Target, thioredoxin from Cavenderia fasciculata: MSYIEPKSAQEFDSAIESALKNDPYVVIYYTATWCGPCRAIAPVFTKSSQDNTNVKFFKVDIDLTQESPRVATISSVPKFEFYKSGSKVSEFAGASAANLNKSVADLQA

Starting antibody Fv: VH: QVQLQQSDAELVKPGASVKISCKASGYDLSYAIIHWVKQKPEQGLEWIGYIILEDGDTKYNEKFKGKATLTADKSSSTAYMQLNSLTSEDSAVYFCKMVINEYWGQGTTLTVSS VL: DIVMTQSQKFMSTSLGNRVSVTCKASQNIGVYLAWFQQKPGQSPKTLIYSATNRKSGVPDRFTGSGSGTDFTLTINNVQSEDLAEYFCQQRLSESLTFGGGTKLEIK

Predicted structure:
């Protein structure tokens, strides 16, 4: 399966609130079109979202969602957050394929 | 909240070099992307390039290759821009900025005296 | 590179009036455009992001419109503190490019 890509802060806030309530595993990827490292990690994120169909993936464009409370706290991209049963269990910044793959695997363990 | 604090104004002679700093303070800045922008009086804003604080990776506007060198000290969350072989055309205000959440430094005025 | 053009370098108006600052992109940038206000001796301040969204704390008399290649910043009920230069900037590519600026004068 693929990822959810909100087009506004309102759409993101609604969708993420629902996902954290209803889905056991959620991954949030914060990105921007002007972010070079984001382009480098994007294929790995896309493949991870296709390979891990039990995980709900969000690709969040921080420019389109700037007024979301969750986006307002982001100070670097790419940024990844990992939630299990509605609680954040880990996060990291930077374009690390190894960290992304390990974190998605650990989330489901 | 992020703040970008730049070094003080510089008055330098033609042919010299100068190094301008931009210290970022705030939360989780290790992978912050710091952009540099030039503004001459009565002219627009020109993008110089960016640096990623964590790994020092850079990208330059081709116009500024050889003129500007971007470096970073990740332990202090500080980006640096060195300008070489200065001429009067380099006299400008230089800003650092983060596009994320729209943070701008206060600007550093560089005056290259003839 | 994406070239941003602001065709009007100077505009004059009176207090209370409505003014519009235009910006054109050399290619389709969707909604990835920001508007900045810059007062003399100060750094730029973001007014509008994503073409139409006001930054928190910006008065609602500032509105952004447009998408694709044609964009407008509208200032309703112009106030004395609006004396500034206004720039657009594309946010689509990692190579940041700016419009040439439009200086607003208040009679």
């Amino acid at each position: 399966m693929s990822y959810i890509e909100p087009k506004s802060a309102q759409e993101f806030d609604s969708a993420i609130e629902s996902a954290l309530k209803n889905d056991p595993y959620v991954v949030i990827y914060y990105t921007a079109t002007w972010c070079g490292p984001c382009r480098a990690i994007a294929p790995v994120f896309t493949k991870s979202s296709q390979d891990n169909t039990n995980v709900k993936f969000f690709k969040v464009d921080i420019d389109l969602t700037q007024e979301s409370p969750r986006v307002a706290t982001i100070s670097s991209v790419p940024k990844f957050e990992f939630y299990k049963s509605g609680s954040k269990v880990s996060e990291f910044a930077g374009a690390s394929a190894a960290n992304l793959n390990k974190s998605v695997a650990d989330l489901q363990a | 909240q992020v703040q970008l604090q730049q070094s003080d104004a510089e008055l330098v002679k033609p042919g010299a070099s100068v190094k301008i700093s931009c210290k970022a303070s705030g939360y989780d800045l290790s992978y912050a992307i710091i952009h540099w922008v030039k503004q001459k009086p009565e002219q627009g804003l020109e993008w110089i390039g960016y640096i990623i604080l964590e790994d020092g990776d850079t990208k330059y506007n081709e116009k500024f290759k050889g003129k500007a060198t971007l470096t970073a000290d990740k332990s202090s969350s500080t980006a640096y821009m060195q300008l070489n072989s200065l001429t009067s055309e380099d006299s400008a205000v230089y800003f650092c900025k983060m596009v994320i959440n729209e943070y701008w430094g206060q600007g550093t005025t560089l005056t290259v005296s003839s | 590179d994406i070239v941003m053009t602001q065709s009007q370098k100077f505009m004059s108006t009176s207090l209370g009036n409505r003014v519009s600052v235009t910006c054109k992109a050399s290619q389709n940038i969707g909604v990835y455009l920001a508007w900045f206000q810059q007062k003399p001796g100060q750094s730029p301040k973001t007014l509008i992001y994503s073409a139409t969204n006001r930054k928190s704390g910006v008065p609602d008399r500032f509105t952004g419109s447009g998408s694709g290649t044609d964009f407008t910043l509208t200032i309703n009920n112009v106030q004395s503190e609006d004396l500034a230069e206004y720039f657009c900037q594309q946010r689509l590519s990692e190579s940041l490019t700016f419009g040439g600026g439009t200086k607003l004068e208040i009679k």

The site spanned the target's Thr33–Arg39 segment, Asp61–Glu67, the Val71–Val77 stretch, Lys79, Ala93 and Gly94. The antibody's heavy chain (HC) covered Trp34, Pro37 and the region around Ser75, while its light chain (LC) mainly faced Thr33, Trp34 and Asp61–Glu67. Antibody residues carry an HC or LC label and are numbered sequentially along each chain; unlabelled residues are the target's.

All structures and outcomes here are unverified predictions from a model, not measurements. Each trial was built on and compared with the incumbent, the best design up to that point.

## Trial 1

HC Y50K replaced a tyrosine with no stable target contact, and HC V99S replaced a valine resting against Trp34. The pair was predicted to be very harmful, and no reliable binding arrangement emerged. Serine may have offered too little nonpolar surface to the tryptophan, or lysine may have disturbed the antibody itself.

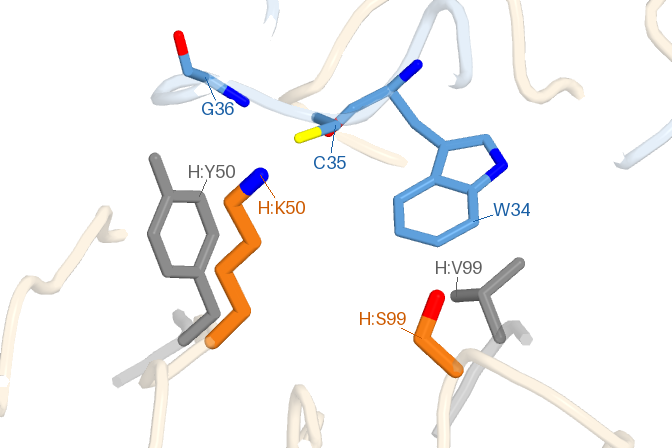
HC V99S and Y50K overlaid on the earlier pose near Trp34, Cys35 and Gly36, with old side chains gray, new ones orange and target residues blue. Each close-up shows one of several predicted models, with close polar atoms joined by dashes; some don't hold up in repeat predictions, and the text doesn't count them.

## Trial 2

LC Y49H altered a framework tyrosine lying against Gln66 and Glu67. LC R91Y came with it, where the backbone hydrogen-bonded to Thr33. The prediction was severe harm, with the model unable to place the antibody confidently. A smaller ring at LC 49 or a rigid one at LC 91 could have been responsible.

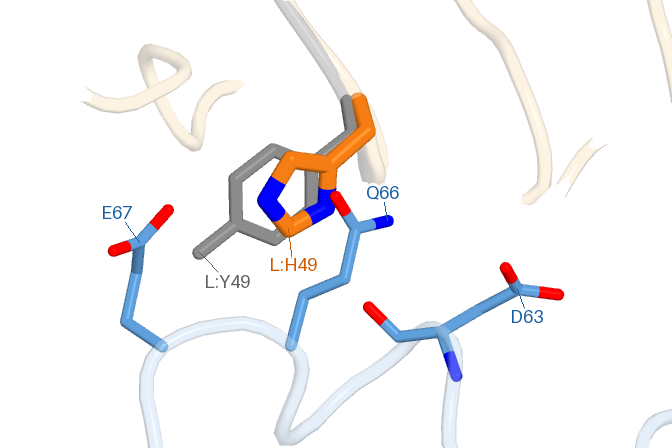
LC Y49H overlaid on the earlier pose beside Asp63, Gln66 and Glu67.

## Trial 3

HC V99H changed the valine against Trp34. LC Y32P removed a tyrosine that touched Thr33, Asp61, Asp63 and Leu64 and hydrogen-bonded to Asp61. These mutations were predicted to be very harmful and gave no dependable model of the complex. Proline can supply neither tyrosine's reach nor its hydroxyl, a plausible cause, although the polar histidine may also have contributed.

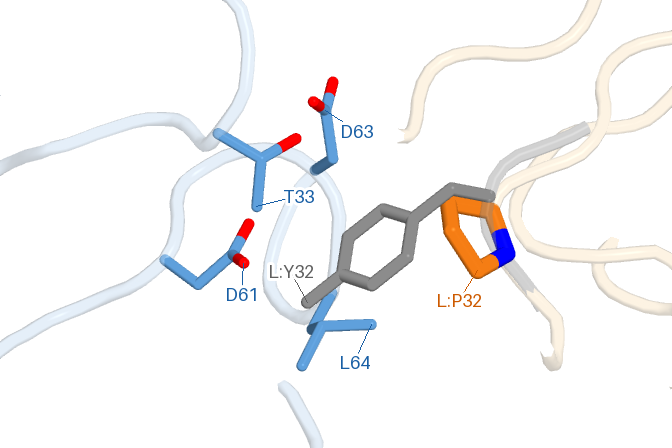
LC Y32P overlaid on the earlier pose with Thr33, Asp61, Asp63 and Leu64.

## Trial 4

HC Y27P changed a residue whose backbone hydrogen-bonded to Ser75, and HC E102D shortened a glutamate that grazed Gln66. Together they were predicted to be helpful, and this design became the incumbent.

HC Pro27 kept the backbone bond, while HC Asp102 made no lasting contact. Elsewhere, LC Arg91 gained a salt bridge to Asp63, LC Glu94 bonded to the Gly36 backbone, and LC Leu96 met Trp34. Any benefit therefore seemed indirect, perhaps a change in how the loops sat.

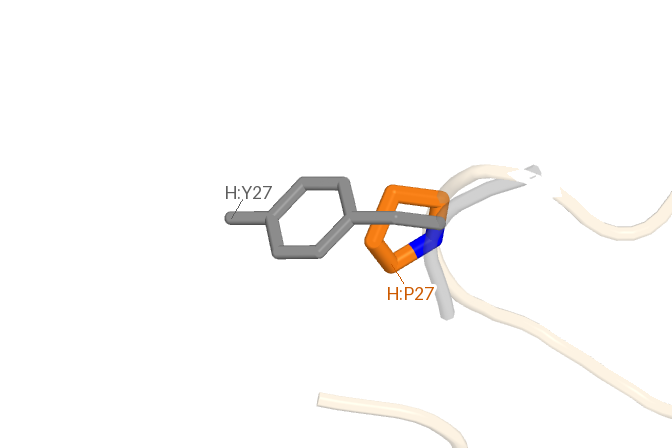
HC Y27P, with no target residue close enough to be drawn.

## Trial 5

HC M98Y enlarged a residue touching Ser75. LC R91I replaced the arginine that paired with Asp63 and bonded through its backbone to Thr33. The combination was predicted to be harmful.

HC Tyr98 added a hydrogen bond to the Ser75 backbone, but LC Ile91 kept only simple contact with Asp63. LC Tyr32 lost its contact with Asp63, and the new LC Glu94 and LC Leu96 contacts disappeared. Trading a positive charge for a hydrocarbon beside an acid may have outweighed the added bond.

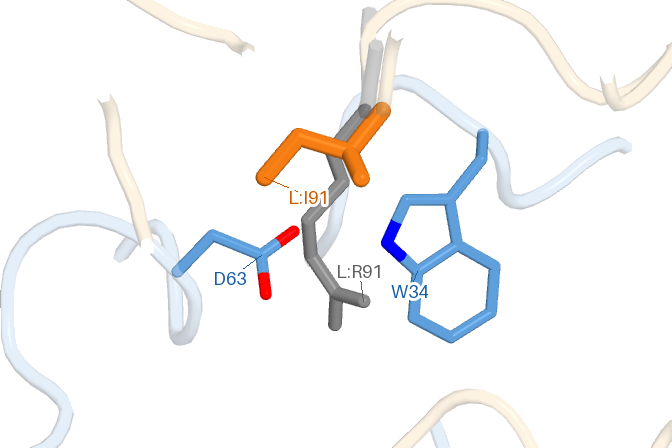
LC R91I with Trp34 and Asp63.

## Trial 6

HC V99I, on its own, slightly lengthened the side chain against Trp34. It was predicted to be harmless but no improvement, so the incumbent stayed. Isoleucine preserved the contact, as might be expected of another branched, nonpolar residue. The light-chain contacts gained in trial 4 vanished without an evident cost, suggesting that they mattered little.

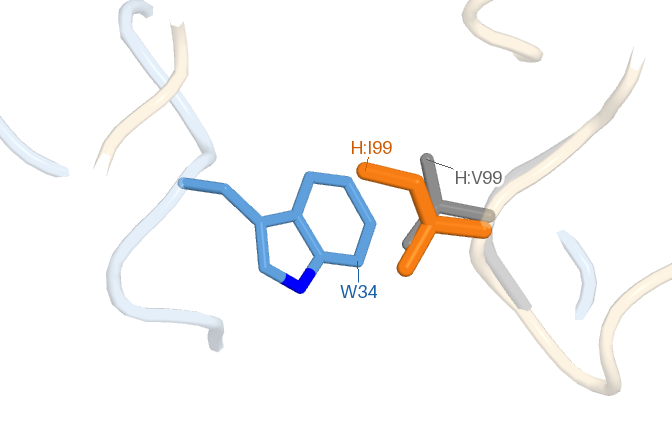
HC V99I beside Trp34.

## Trial 7

HC P27Y restored the original tyrosine where proline's backbone bonded to Ser75. The reversal was predicted to be neutral and was not kept. Tyrosine only brushed Thr73 and Ser75. Since this variant differed from the start by HC E102D alone, that mutation probably supplied the gain in trial 4, though its own contacts did not explain why.

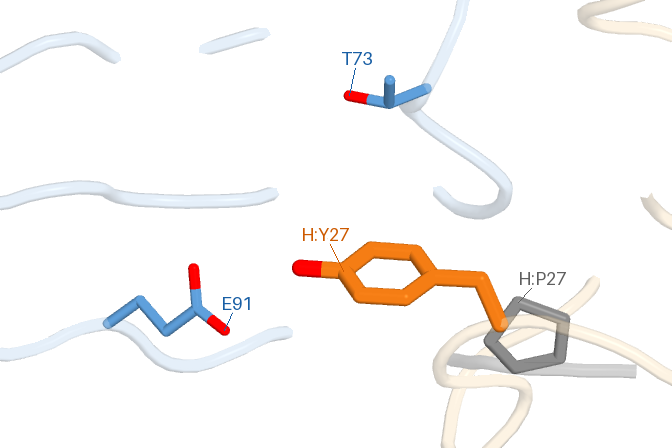
HC P27Y with Thr73 and Glu91.

## Trial 8

LC Y49N shrank the tyrosine against Gln66 and Glu67. LC E94K reversed the charge of a glutamate that touched Trp34, bonded to the Gly36 backbone and formed a salt bridge with Arg39. Great harm was predicted, and the antibody found no convincing placement. Lysine would be expected to repel Arg39, but the loss of the aromatic ring was an equally possible cause.

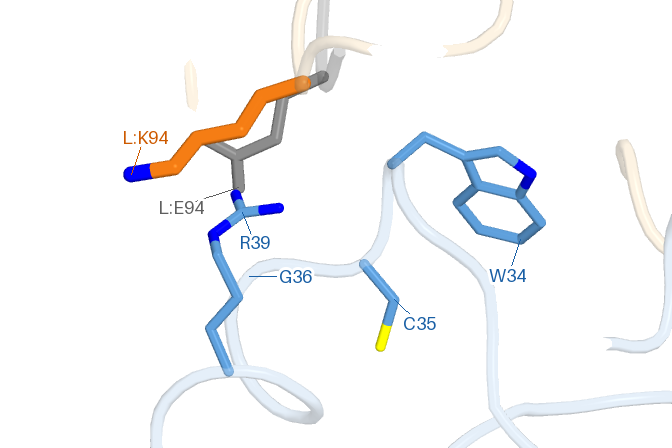
LC E94K near Trp34, Cys35, Gly36 and Arg39.

## Trial 9

HC I100T put a smaller, polar residue in place of an isoleucine nestled among Trp34, Ile62, Ser75, Ser76 and Val77. LC S95R changed a serine with no regular target contact. The pair was predicted to be helpful, and both were carried forward.

HC Thr100 touched just Ile62 and Ser75, and LC Arg95 stayed off the target. HC Asp28, however, now lay against Ile74 and Ser75 and bonded to the Ser75 backbone instead of bonding through its own. That closer fit might account for the gain, but neither mutation could be credited alone.

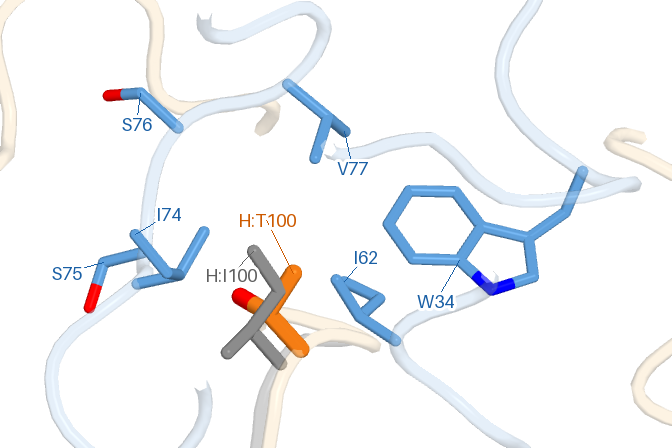
HC I100T among Trp34, Ile62, Ile74, Ser75, Ser76 and Val77.

## Trial 10

HC A32L enlarged an alanine whose backbone bonded to Ser76, and HC I52V trimmed a residue touching Pro37. Predicted to be harmless overall, they left the incumbent in place. HC Leu32 lost the bond, HC Val52 scarcely reached Pro37, and HC Asp28 gave up its recent gains. HC Ile33 made contact with Pro37, which perhaps compensated.

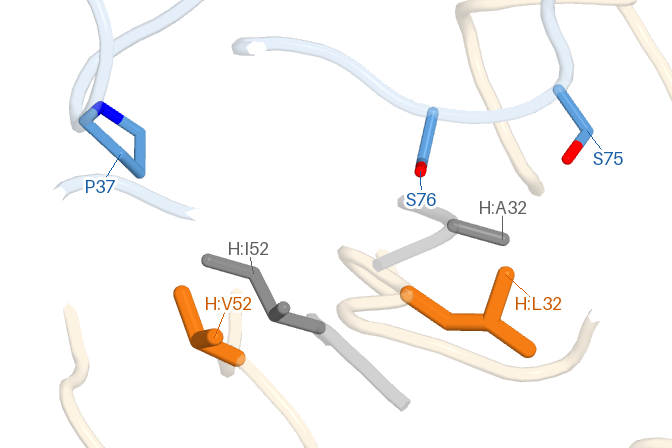
HC A32L and I52V with Pro37, Ser75 and Ser76.

## Trial 11

HC D28V removed an aspartate that touched Ile74, hydrogen-bonded to Ser75 and Ser76, and formed a salt bridge with Lys79. LC S93G changed a serine at the edge of Trp34. This trial was predicted to be very harmful.

HC Val28 merely skimmed Ser75, and the backbone bonds from HC Tyr31 and HC Ala32 to Ser76 went too. LC Gly93 remained as marginal as the serine. The likelier cause was losing the carboxylate, which appeared to hold the whole loop against the target.

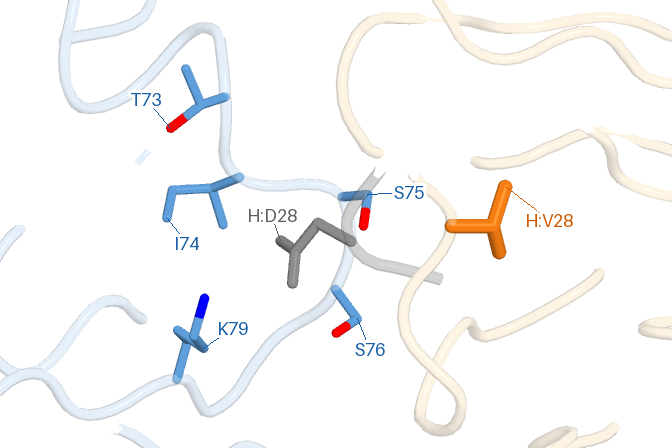
HC D28V with Thr73, Ile74, Ser75, Ser76 and Lys79.

## Trial 12

HC D28H replaced the same aspartate facing Ser75, Ser76 and Lys79, while LC Y49K replaced the tyrosine against Gln66 and Glu67. The model predicted the pair to be harmful.

HC His28 retained only a backbone bond to Ser75. The neighbouring loop bonds to Ser76 were again lost, as was the HC Met98 contact with Ser75. LC Lys49 touched Gln66, joined by LC Asn53, but missed Glu67. Histidine's lack of negative charge and the missing tyrosine ring may both have counted.

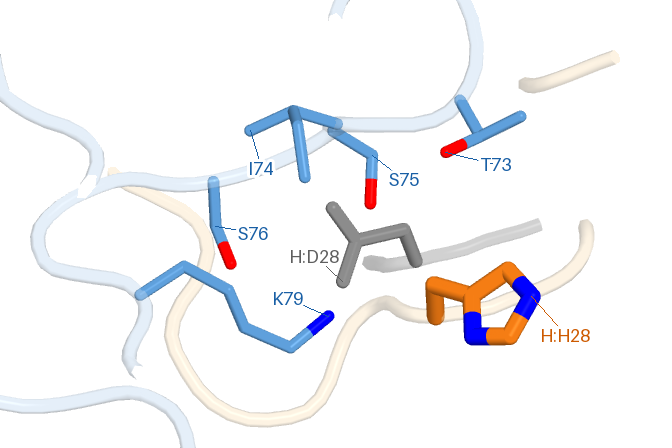
HC D28H with Thr73, Ile74, Ser75, Ser76 and Lys79.

## Trial 13

HC Y31G alone removed a ring that lay across Pro37, Pro78, Ala93 and Gly94, on a residue whose backbone bonded to Ser76. It was predicted to be harmful. Glycine kept the backbone bond but none of the packing, and HC Asp28 loosened from Ile74 and Ser75, although HC Pro27 regained its bond to Ser75. The ring probably mattered as cover for this largely nonpolar patch.

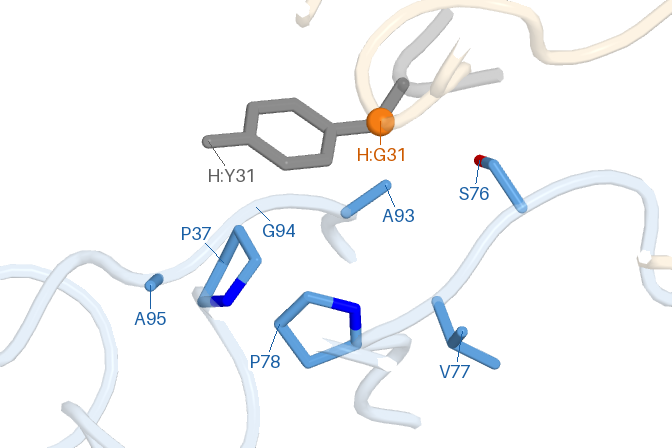
HC Y31G with Pro37, Ser76, Val77, Pro78, Ala93, Gly94 and Ala95.

## Trial 14

HC Y31F took the hydroxyl off the ring over Pro37, Pro78, Ala93 and Gly94. HC T100I restored isoleucine where threonine touched Ile62 and Ser75. The two were predicted to be harmless, without displacing the incumbent.

HC Phe31 still covered Ala93 and Gly94 and bonded through its backbone to Ser76, while HC Ile100 regained Trp34. Unless opposing effects cancelled, neither the tyrosine hydroxyl nor the threonine was essential.

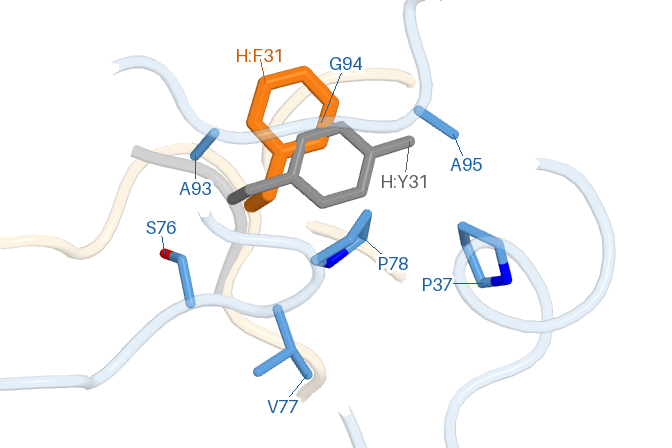
HC Y31F with Pro37, Ser76, Val77, Pro78, Ala93, Gly94 and Ala95.

## Trial 15

HC D28E lengthened the acid bound to Ser75, Ser76 and Lys79, and HC T100P replaced the threonine against Ile62 and Ser75. In combination they were predicted to be very harmful.

HC Glu28 kept the Lys79 salt bridge but lost the Ser76 bonds and came near the like charge of Glu91. HC Tyr31 lost Pro37, Pro78 and its bond to Ser76. HC Pro100 touched Trp34, Ile62 and Ser75. Charge alone seemed insufficient at HC 28, with aspartate's short reach also needed, though proline may have strained its own loop.

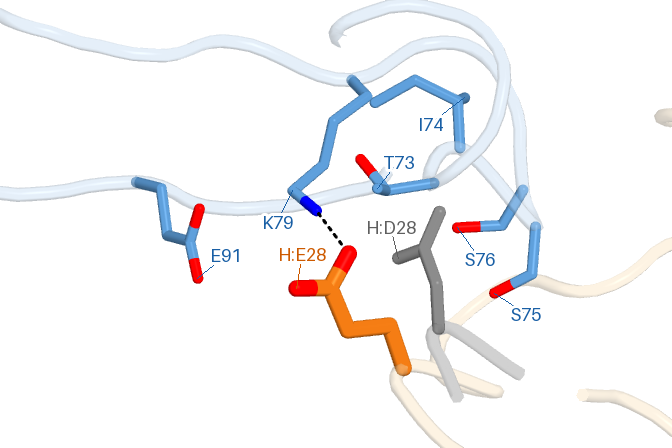
HC D28E with Thr73, Ile74, Ser75, Ser76, Lys79 and Glu91.

## Trial 16

HC I33F introduced an aromatic ring where isoleucine only just reached Trp34 and Val77. This single mutation was predicted to be helpful and gave a new incumbent.

HC Phe33 settled against Trp34, Cys35, Pro37 and Val77, apparently filling a hydrophobic recess that isoleucine had left partly empty. HC Tyr31 traded Pro37 and Pro78 for closer contact with Ser76. HC Asp28 left Ile74 but added a hydrogen bond to Ser76.

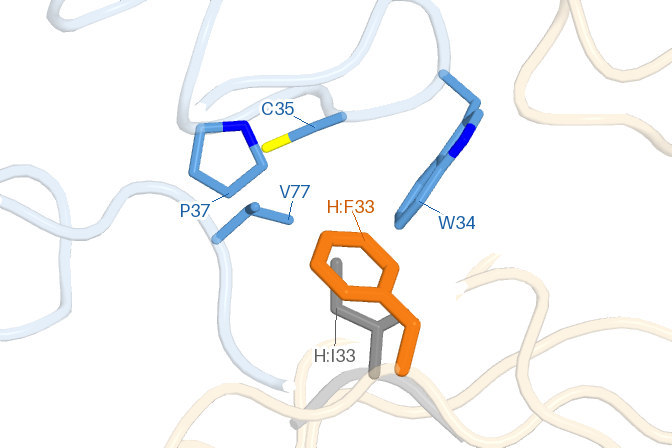
HC I33F with Trp34, Cys35, Pro37 and Val77.

## What the target wants

The trial 16 design was the best overall, carrying HC Y27P, I33F, I100T and E102D with LC S95R. It was predicted to be far better than the start, with a confidently modelled interface.

Final sequence: VH: QVQLQQSDAELVKPGASVKISCKASGPDLSYAFIHWVKQKPEQGLEWIGYIILEDGDTKYNEKFKGKATLTADKSSSTAYMQLNSLTSEDSAVYFCKMVTNDYWGQGTTLTVSS VL: DIVMTQSQKFMSTSLGNRVSVTCKASQNIGVYLAWFQQKPGQSPKTLIYSATNRKSGVPDRFTGSGSGTDFTLTINNVQSEDLAEYFCQQRLSERLTFGGGTKLEIK

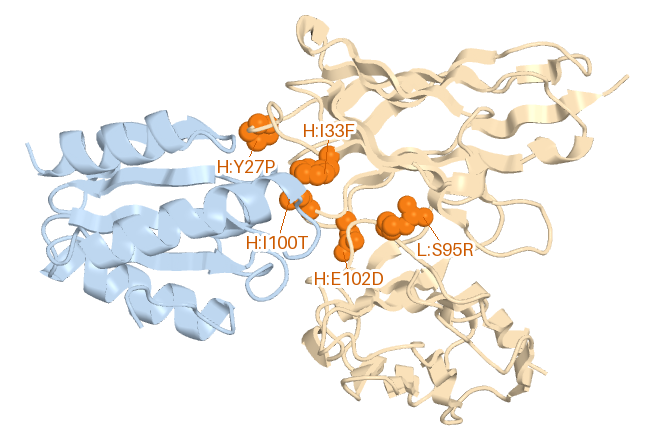
The whole final complex, with the target pale blue, the antibody pale orange and side chains that differ from the start as orange spheres.

The predictions favored nonpolar coverage of the Trp34–Pro37 surface and of Ala93 and Gly94: phenylalanine at HC 33, an aromatic ring at HC 31, and valine or isoleucine at HC 99. Beside that, they favored aspartate at HC 28, whose short, charged side chain suited Lys79 and the Ser75–Ser76 backbone. HC Asn101 bonded to the Ala72 and Ile74 backbone at both start and finish but was never varied. Aspartate appeared preferable at HC 102, while HC 27 accepted proline or tyrosine and HC 100 threonine or isoleucine.

On the light chain, the predictions favored keeping LC Tyr32 against Asp61, LC Tyr49 over Gln66 and Glu67, LC Arg91 near Thr33 and Asp63, and LC Glu94 opposite Arg39. That evidence, like the evidence for HC 28, came from paired mutations and was less certain. The changes to avoid were stripping the ring from HC 31 and, more tentatively, replacing HC Asp28 even with glutamate, putting polar residues at HC 99, removing either of those light-chain tyrosines, or pointing a positive charge at Arg39.